The target is a bacterial J domain-containing protein with this sequence: MMKWKNLKTNYSSQLEKIKQQSPHERLGIDQGASTEDVKKAYRQKVLLYHPDKTDAFMSEYSEEVIKLLNEAVSQIRGK

The starting binder is a nanobody (VHH) of 113 residues: DVQLQASGGGSVQAGGSLRLSCVASQNTYDFALMGWYRQVPGSQRERVALIIEDWPDYAGSVEGRFTISRDNAKNSIYLQMNNLKPEDSAVYYCRAFGKGAYWGQGTQVTVSS

The site is mostly helical. The target offers the hydrophobic side chains of Tyr42, Val46, Leu47, Ile66 and Val73, alongside the charged or polar Lys39, Arg43, Glu63, Lys67, Asn70 and Arg77, while a loop adds His50, Asp52, Lys53 and Thr54. The nanobody meets this surface with its three complementarity-determining loops (CDR1, CDR2 and CDR3) and part of its framework. Residues are numbered sequentially along each chain, not by an antibody scheme.

All structures and effects on binding come from a computer model, not from measurement. Each variant is made from the incumbent, the best design so far, and compared with it.

Q: What does Leu50→Asn do in the binder's CDR2?

A: It gives a predicted loss. Leu50 rests against target His50, whereas with asparagine the model cannot place the binder reliably. This spot may prefer a nonpolar side chain to an amide, and the starting design remains the incumbent.

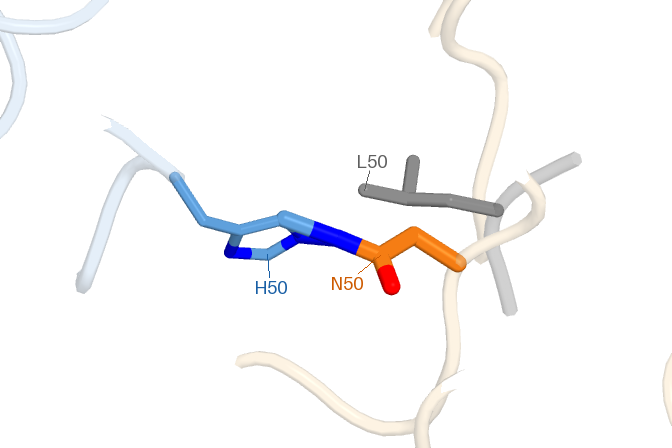
Leu50→Asn beside target His50, with the old side chain in gray, the new one in orange and target residues in blue. The close-ups each come from a single predicted structure, whose polar contacts are dashed; the text follows the consensus of the predictions, so the two can differ.

Q: How does Asp30→Gly in CDR1 fare?

A: The variant underperforms in silico and is dropped. Asp30 only grazes target Lys79, yet the glycine variant has no dependable docked structure. So marginal a contact does not explain the result.

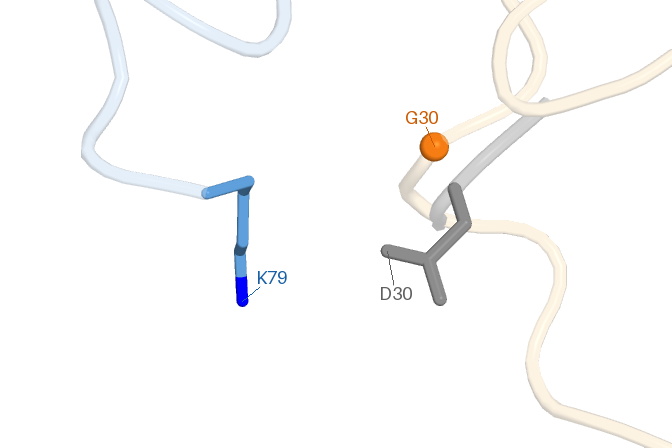
Asp30→Gly near target Lys79, with the variant laid onto the earlier design's pose.

Q: What happens when Leu33→Ser in CDR1 is combined with Leu50→Tyr in CDR2?

A: This variant is predicted to bind worse, so the incumbent stands. Binder Leu33 lies against target Val46 and Ile66, and binder Leu50 against target His50. After the mutations, the binder's placement is too uncertain to assign contacts. Serine removes hydrophobic surface and tyrosine adds bulk, and either could be responsible.

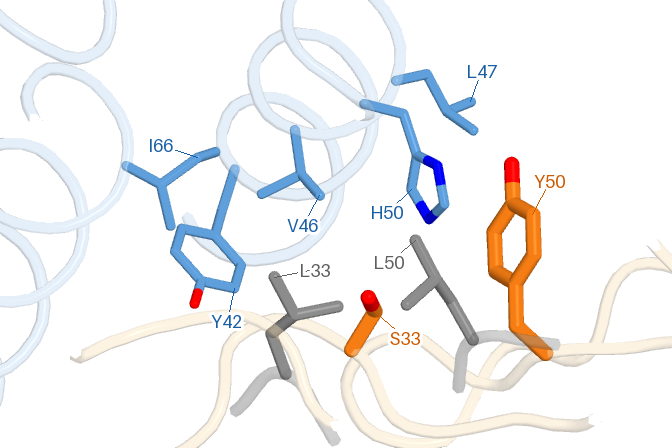
Leu33→Ser and Leu50→Tyr with target Tyr42, Val46, Leu47, His50 and Ile66.

Q: What is the effect of Trp55→Asp in CDR2?

A: It brings a predicted gain, and the variant becomes the incumbent. Tryptophan leans on target Arg43, while aspartate makes a backbone hydrogen bond to that residue and a salt bridge with target Lys39. Its neighbors also engage target Arg43, binder Pro56 through a backbone hydrogen bond and binder Asp57 through a salt bridge. Elsewhere, binder Ala101 reaches target Glu63, and binder Glu53 stops packing against target Lys39. A smaller, polar residue plausibly lets the loop settle around the arginine.

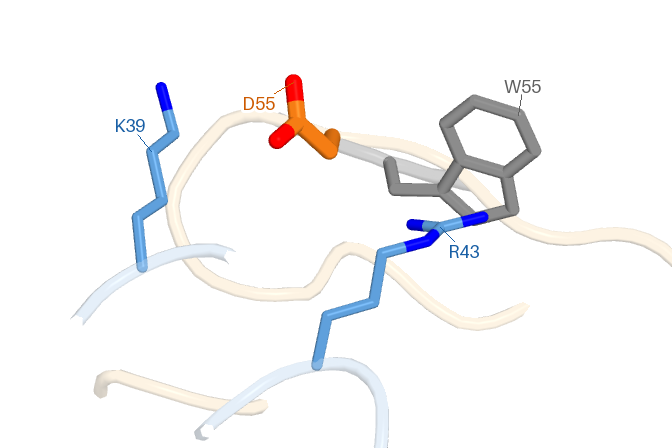
Trp55→Asp with target Lys39 and Arg43.

Q: How do Asp30→Gly and Ala32→Leu behave together in CDR1?

A: The predicted gain is large, and both mutations pass into the new incumbent. Binder position 30 has no stable contact before or after. Ala32 touches only target Tyr42, but the longer leucine also reaches target Asn70 and Val73. Fuller coverage of this largely nonpolar patch is a likely explanation, although Ala32→Leu is not tested alone.

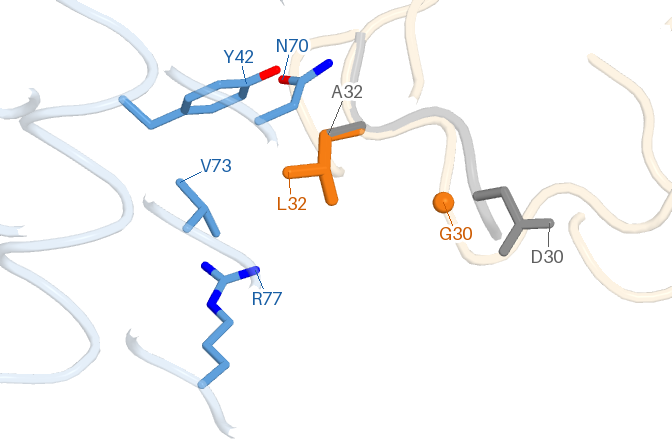
Ala32→Leu and Asp30→Gly with target Tyr42, Asn70, Val73 and Arg77.

Q: What follows from Leu33→Val in CDR1 plus Phe97→Tyr in CDR3?

A: A predicted loss follows, and neither is kept. The shorter valine holds target Val46 but trades target Ile66 for Tyr42. Like the incumbent's Phe97, tyrosine sits against target His50, Glu63 and Ile66. It adds a hydrogen bond to His50 but loses the backbone bond to target Asn70.

Binder Arg47 and Arg95 gain hydrogen bonds to the target's His50 backbone and Ser59 respectively, while binder Tyr37 loses its packing against His50. The added bonds apparently do not offset what is lost, and the two mutations cannot be judged separately.

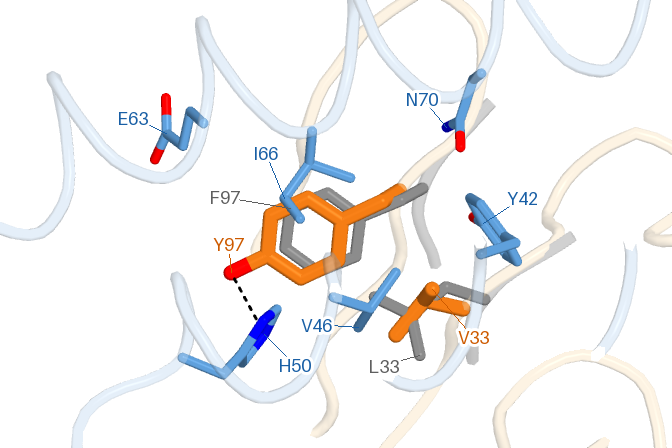
Leu33→Val and Phe97→Tyr with target Tyr42, Val46, His50, Glu63, Ile66 and Asn70.

Q: What does Leu32→Gly do in CDR1?

A: The variant is predicted to bind far worse, so leucine stays. Leu32 spans target Tyr42, Asn70 and Val73, whereas glycine, with no side chain, only brushes Tyr42. This single mutation supports the inference that leucine's packing is an important part of the interface.

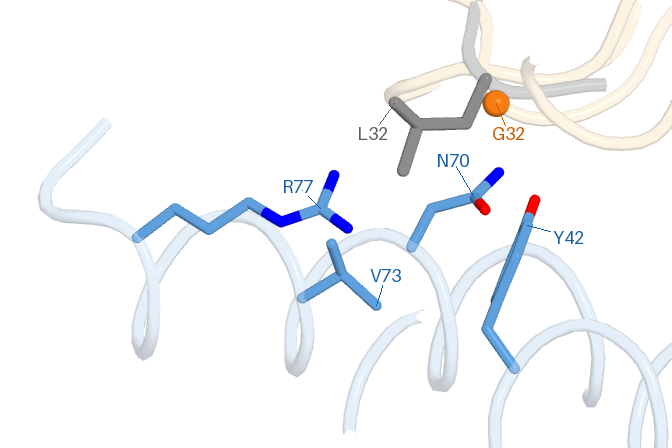
Leu32→Gly with target Tyr42, Asn70, Val73 and Arg77.

Q: How does Asp55→Ser in CDR2 compare with the incumbent?

A: Predicted binding is about the same, and Asp55 is retained. In the current incumbent, aspartate makes its backbone hydrogen bond to target Arg43 but no longer shows the salt bridge to target Lys39. Serine keeps the backbone bond and adds another hydrogen bond to Arg43. A negative charge here therefore seems dispensable, and small size with polarity may be enough.

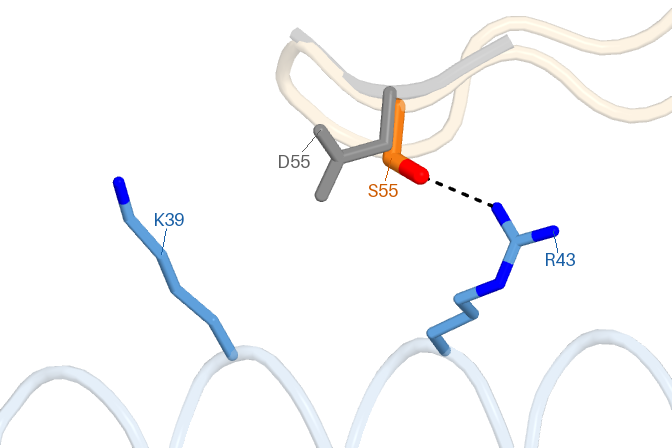
Asp55→Ser with target Lys39 and Arg43.

Q: What happens with Ile52→Arg in CDR2?

A: It causes a large predicted loss and is discarded. Ile52 nestles among target Tyr42, Arg43, Val46 and Leu47, and with arginine the model finds no convincing arrangement of the complex. A long, positive side chain probably fits poorly on this hydrophobic surface, especially beside the positive Arg43.

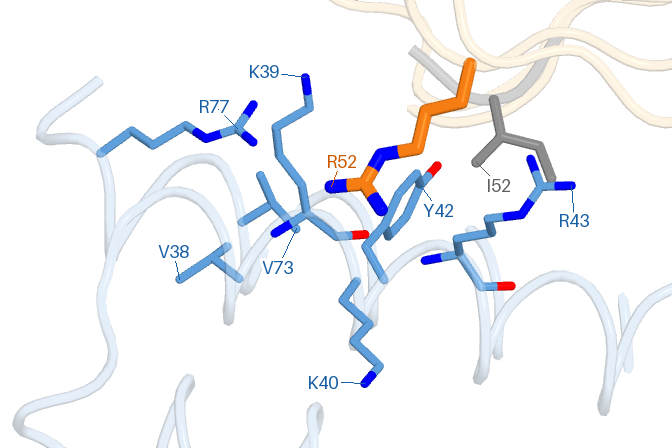
Ile52→Arg laid onto the earlier design's pose, with target residues including Lys39, Tyr42, Arg43 and Arg77.

Q: What comes of pairing Leu32→Glu with Leu33→Thr in CDR1?

A: The pair underperforms in silico by a wide margin, and both leucines remain. Glutamate keeps contact with target Tyr42 and Asn70 but loses Val73. Threonine gives up target Val46 and Ile66 for a hydrogen bond to Tyr42. At target His50, binder Arg47 gains contacts as binder Tyr37 loses packing, and binder Phe97 loses its backbone bond to target Asn70. Polar side chains seem a poor exchange for hydrophobic coverage here, though each mutation's share is unknown.

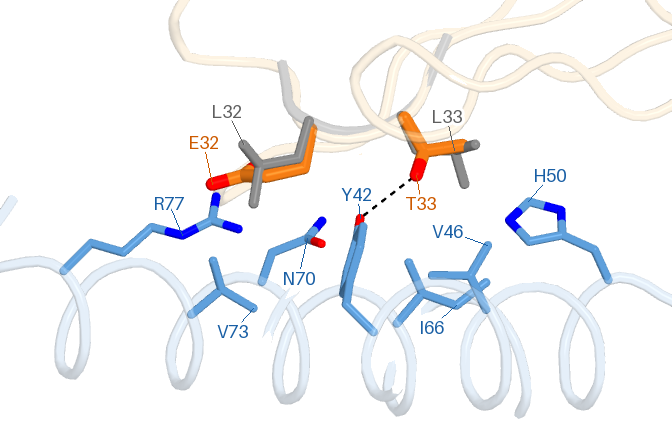
Leu32→Glu and Leu33→Thr with target residues including Tyr42, Val46, Ile66, Asn70 and Val73.

Q: How does Leu32→Ser in CDR1 fare alongside Phe97→Tyr in CDR3?

A: Predicted binding is far worse, leaving the incumbent in place. Serine touches target Tyr42 but cannot match leucine's reach to target Asn70 and Val73. Tyrosine preserves the packing against target His50, Glu63 and Ile66, but binder positions 97 and 98 both lose their backbone bonds to Asn70. Both loops thus loosen their hold on that asparagine, which may explain the combined result.

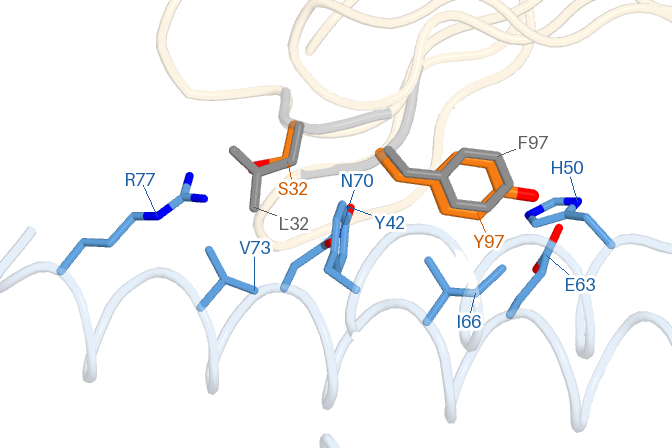
Leu32→Ser and Phe97→Tyr with target residues including Tyr42, His50, Ile66, Asn70 and Val73.

Q: What is the effect of Phe97→Met in CDR3?

A: The variant is roughly level with the incumbent in silico, and Phe97 stays. Methionine still covers target Glu63 and Ile66, but lacks phenylalanine's contact with target His50 and its backbone bond to target Asn70. Meanwhile, binder framework residue Glu46 gains packing and a salt bridge with target Lys53. A flexible hydrophobic chain can apparently stand in for the ring, perhaps helped by those new contacts.

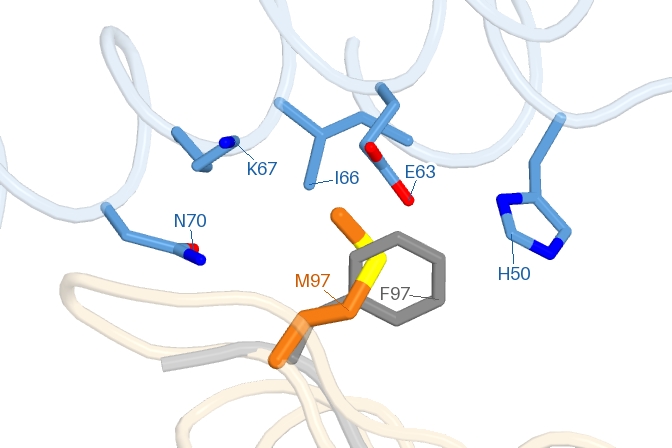
Phe97→Met with target His50, Glu63, Ile66, Lys67 and Asn70.

Q: What do Leu32→Ile in CDR1 and Lys99→Glu in CDR3 do together?

A: They produce a large predicted loss and are not carried forward. Isoleucine meets target Tyr42, Asn70 and Val73 as leucine does, and position 99 only skims target Lys67 with either side chain. In CDR2, binder Ile52 loses target Val46 and binder Glu53 loses target Tyr42, while binder Asp55 gains a salt bridge to target Lys39. Isoleucine's different branching or the charge reversal could be involved, but contacts at the mutated positions do not explain the loss.

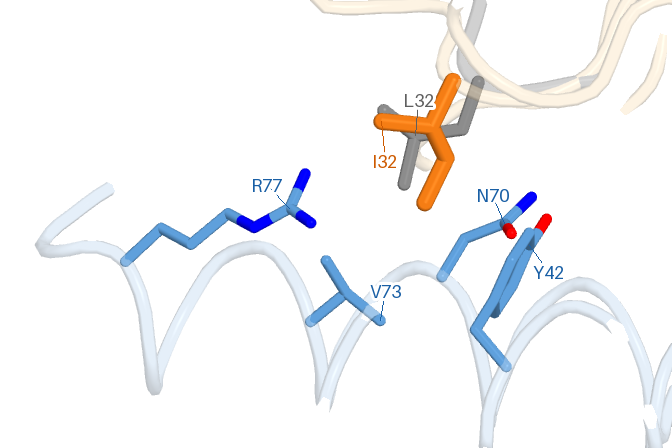
Leu32→Ile with target Tyr42, Asn70, Val73 and Arg77.

Q: What happens when Leu32→Met in CDR1 accompanies Leu50→Tyr in CDR2?

A: The variant is predicted to bind worse and is set aside. Methionine retains leucine's partners, target Tyr42, Asn70 and Val73. Tyrosine stays against target His50, adds a hydrogen bond to it and reaches target Val46, and binder Asp55 pairs with target Lys39. However, binder Leu33 loses target Ile66, binder Tyr37 loses its packing with target His50, and binder Phe97 loses its backbone bond to target Asn70. One or both new side chains may displace their neighbors.

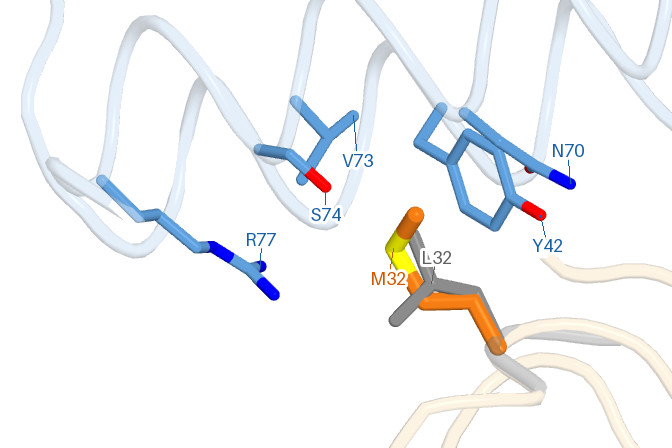
Leu32→Met with target Tyr42, Asn70, Val73, Ser74 and Arg77.

Q: How does Glu53→Leu in CDR2 fare?

A: It underperforms in silico, so glutamate is kept. Both side chains lie against target Tyr42, and leucine also touches target Lys39, but it cannot form glutamate's salt bridge with target Arg77. Binder Asp55 also loses its backbone bond to target Arg43, although binder Asp57 gains packing there and binder Arg47 bonds to the backbone of target His50. The charge pair seems worth more than the extra nonpolar contact.

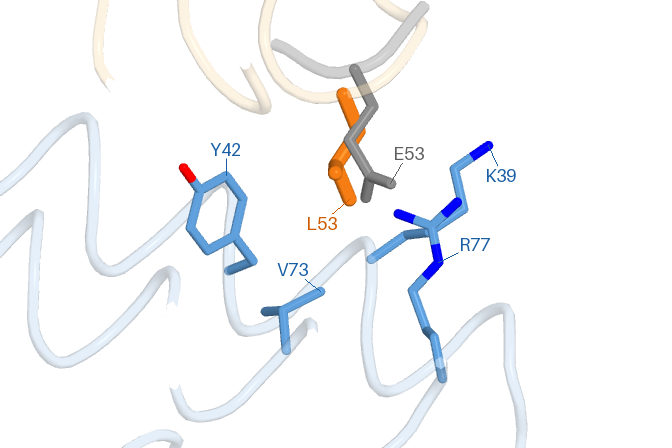
Glu53→Leu with target Lys39, Tyr42, Val73 and Arg77.

Q: What results from Asp55→Tyr in CDR2 with Phe97→Ala in CDR3?

A: The predicted loss is large, and the incumbent holds. Tyrosine leans on target Arg43, but the backbone bonds to that arginine from binder positions 55 and 56 disappear, as does the salt bridge from binder Asp57. Alanine abandons target His50, Glu63 and Ile66 and hardly reaches Asn70. Binder Leu32 also loses target Asn70, while binder Arg47 gains packing with target His50. Too much bulk at 55 and too little at 97 are both plausible causes.

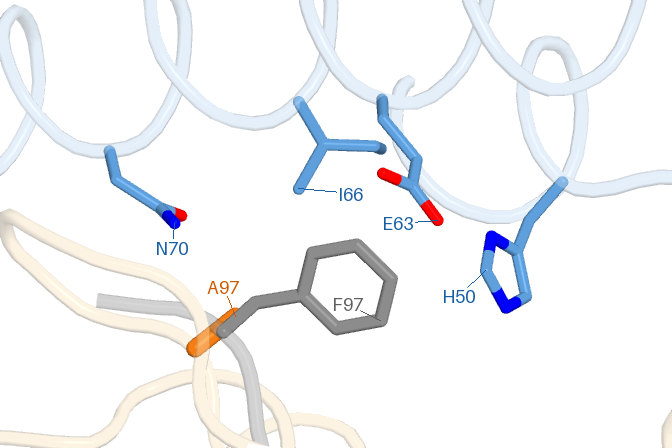
Phe97→Ala with target His50, Glu63, Ile66 and Asn70.

Q: How do Leu50→Ile in CDR2 and Gly100→Ser in CDR3 behave together?

A: Predicted binding is essentially unchanged, and neither is adopted. Isoleucine rests on target His50 as leucine does, and position 100 remains at the edge of contact with target Lys67. Binder Arg47 adds a hydrogen bond to the backbone of target His50. The pair appears to be tolerated because it leaves the main packing intact.

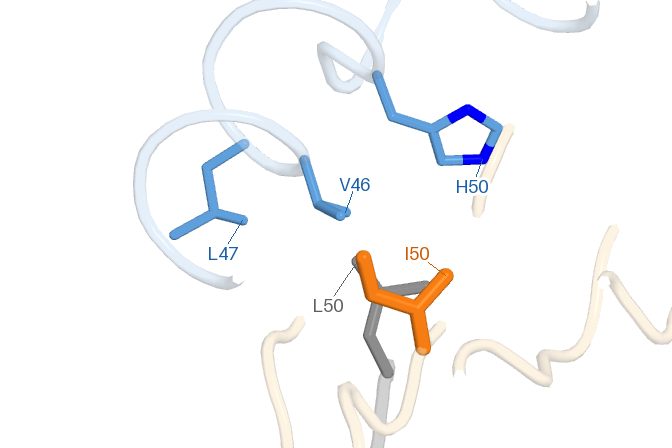
Leu50→Ile with target Val46, Leu47 and His50.

The best design overall carries Asp30→Gly, Ala32→Leu and Trp55→Asp. It is predicted to bind far better than the starting nanobody, with moderate confidence in the modelled interface.

Its sequence is: DVQLQASGGGSVQAGGSLRLSCVASQNTYGFLLMGWYRQVPGSQRERVALIIEDDPDYAGSVEGRFTISRDNAKNSIYLQMNNLKPEDSAVYYCRAFGKGAYWGQGTQVTVSS

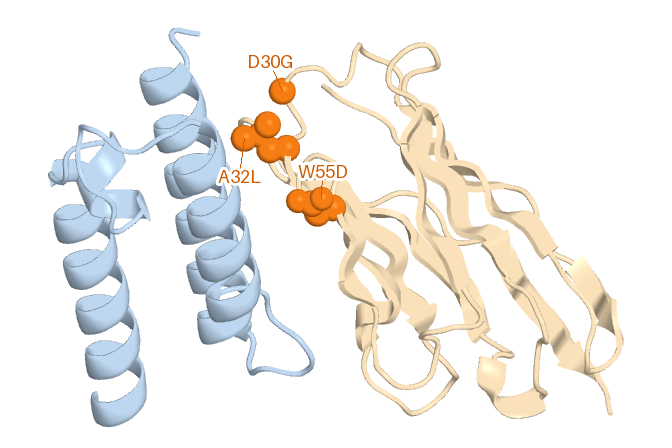
The whole final complex, with the target in pale blue, the binder in pale orange and the side chains that differ from the start as orange spheres.

Against this target, the predictions favor a hydrophobic center: binder Leu32 on target Tyr42, Asn70 and Val73, binder Leu33 on target Val46 and Ile66, and binder Ile52 among target Tyr42, Arg43, Val46 and Leu47. Binder position 50 suits leucine or isoleucine against target His50, and position 97 suits phenylalanine or methionine over target Glu63 and Ile66.

Around that center, they favor binder Glu53 facing target Arg77, and a small polar residue, aspartate or serine, at binder position 55, where the loop engages target Arg43. The best design also keeps salt bridges from binder Arg47 to target Asp52 and from binder Arg95 to target Glu63, a hydrogen bond from binder Tyr37 to target His50, and CDR3 backbone bonds to target Asn70.

The predictions disfavor glycine at binder position 32, asparagine at 50, arginine at 52, leucine at 53 and a bulky aromatic at 55. Other replacements of Leu32 or Leu33, tyrosine at 50 or 97, and alanine at 97 also warrant caution, though the evidence comes only from paired mutations. New hydrogen bonds do not appear to repay the loss of well-fitted hydrophobic contact.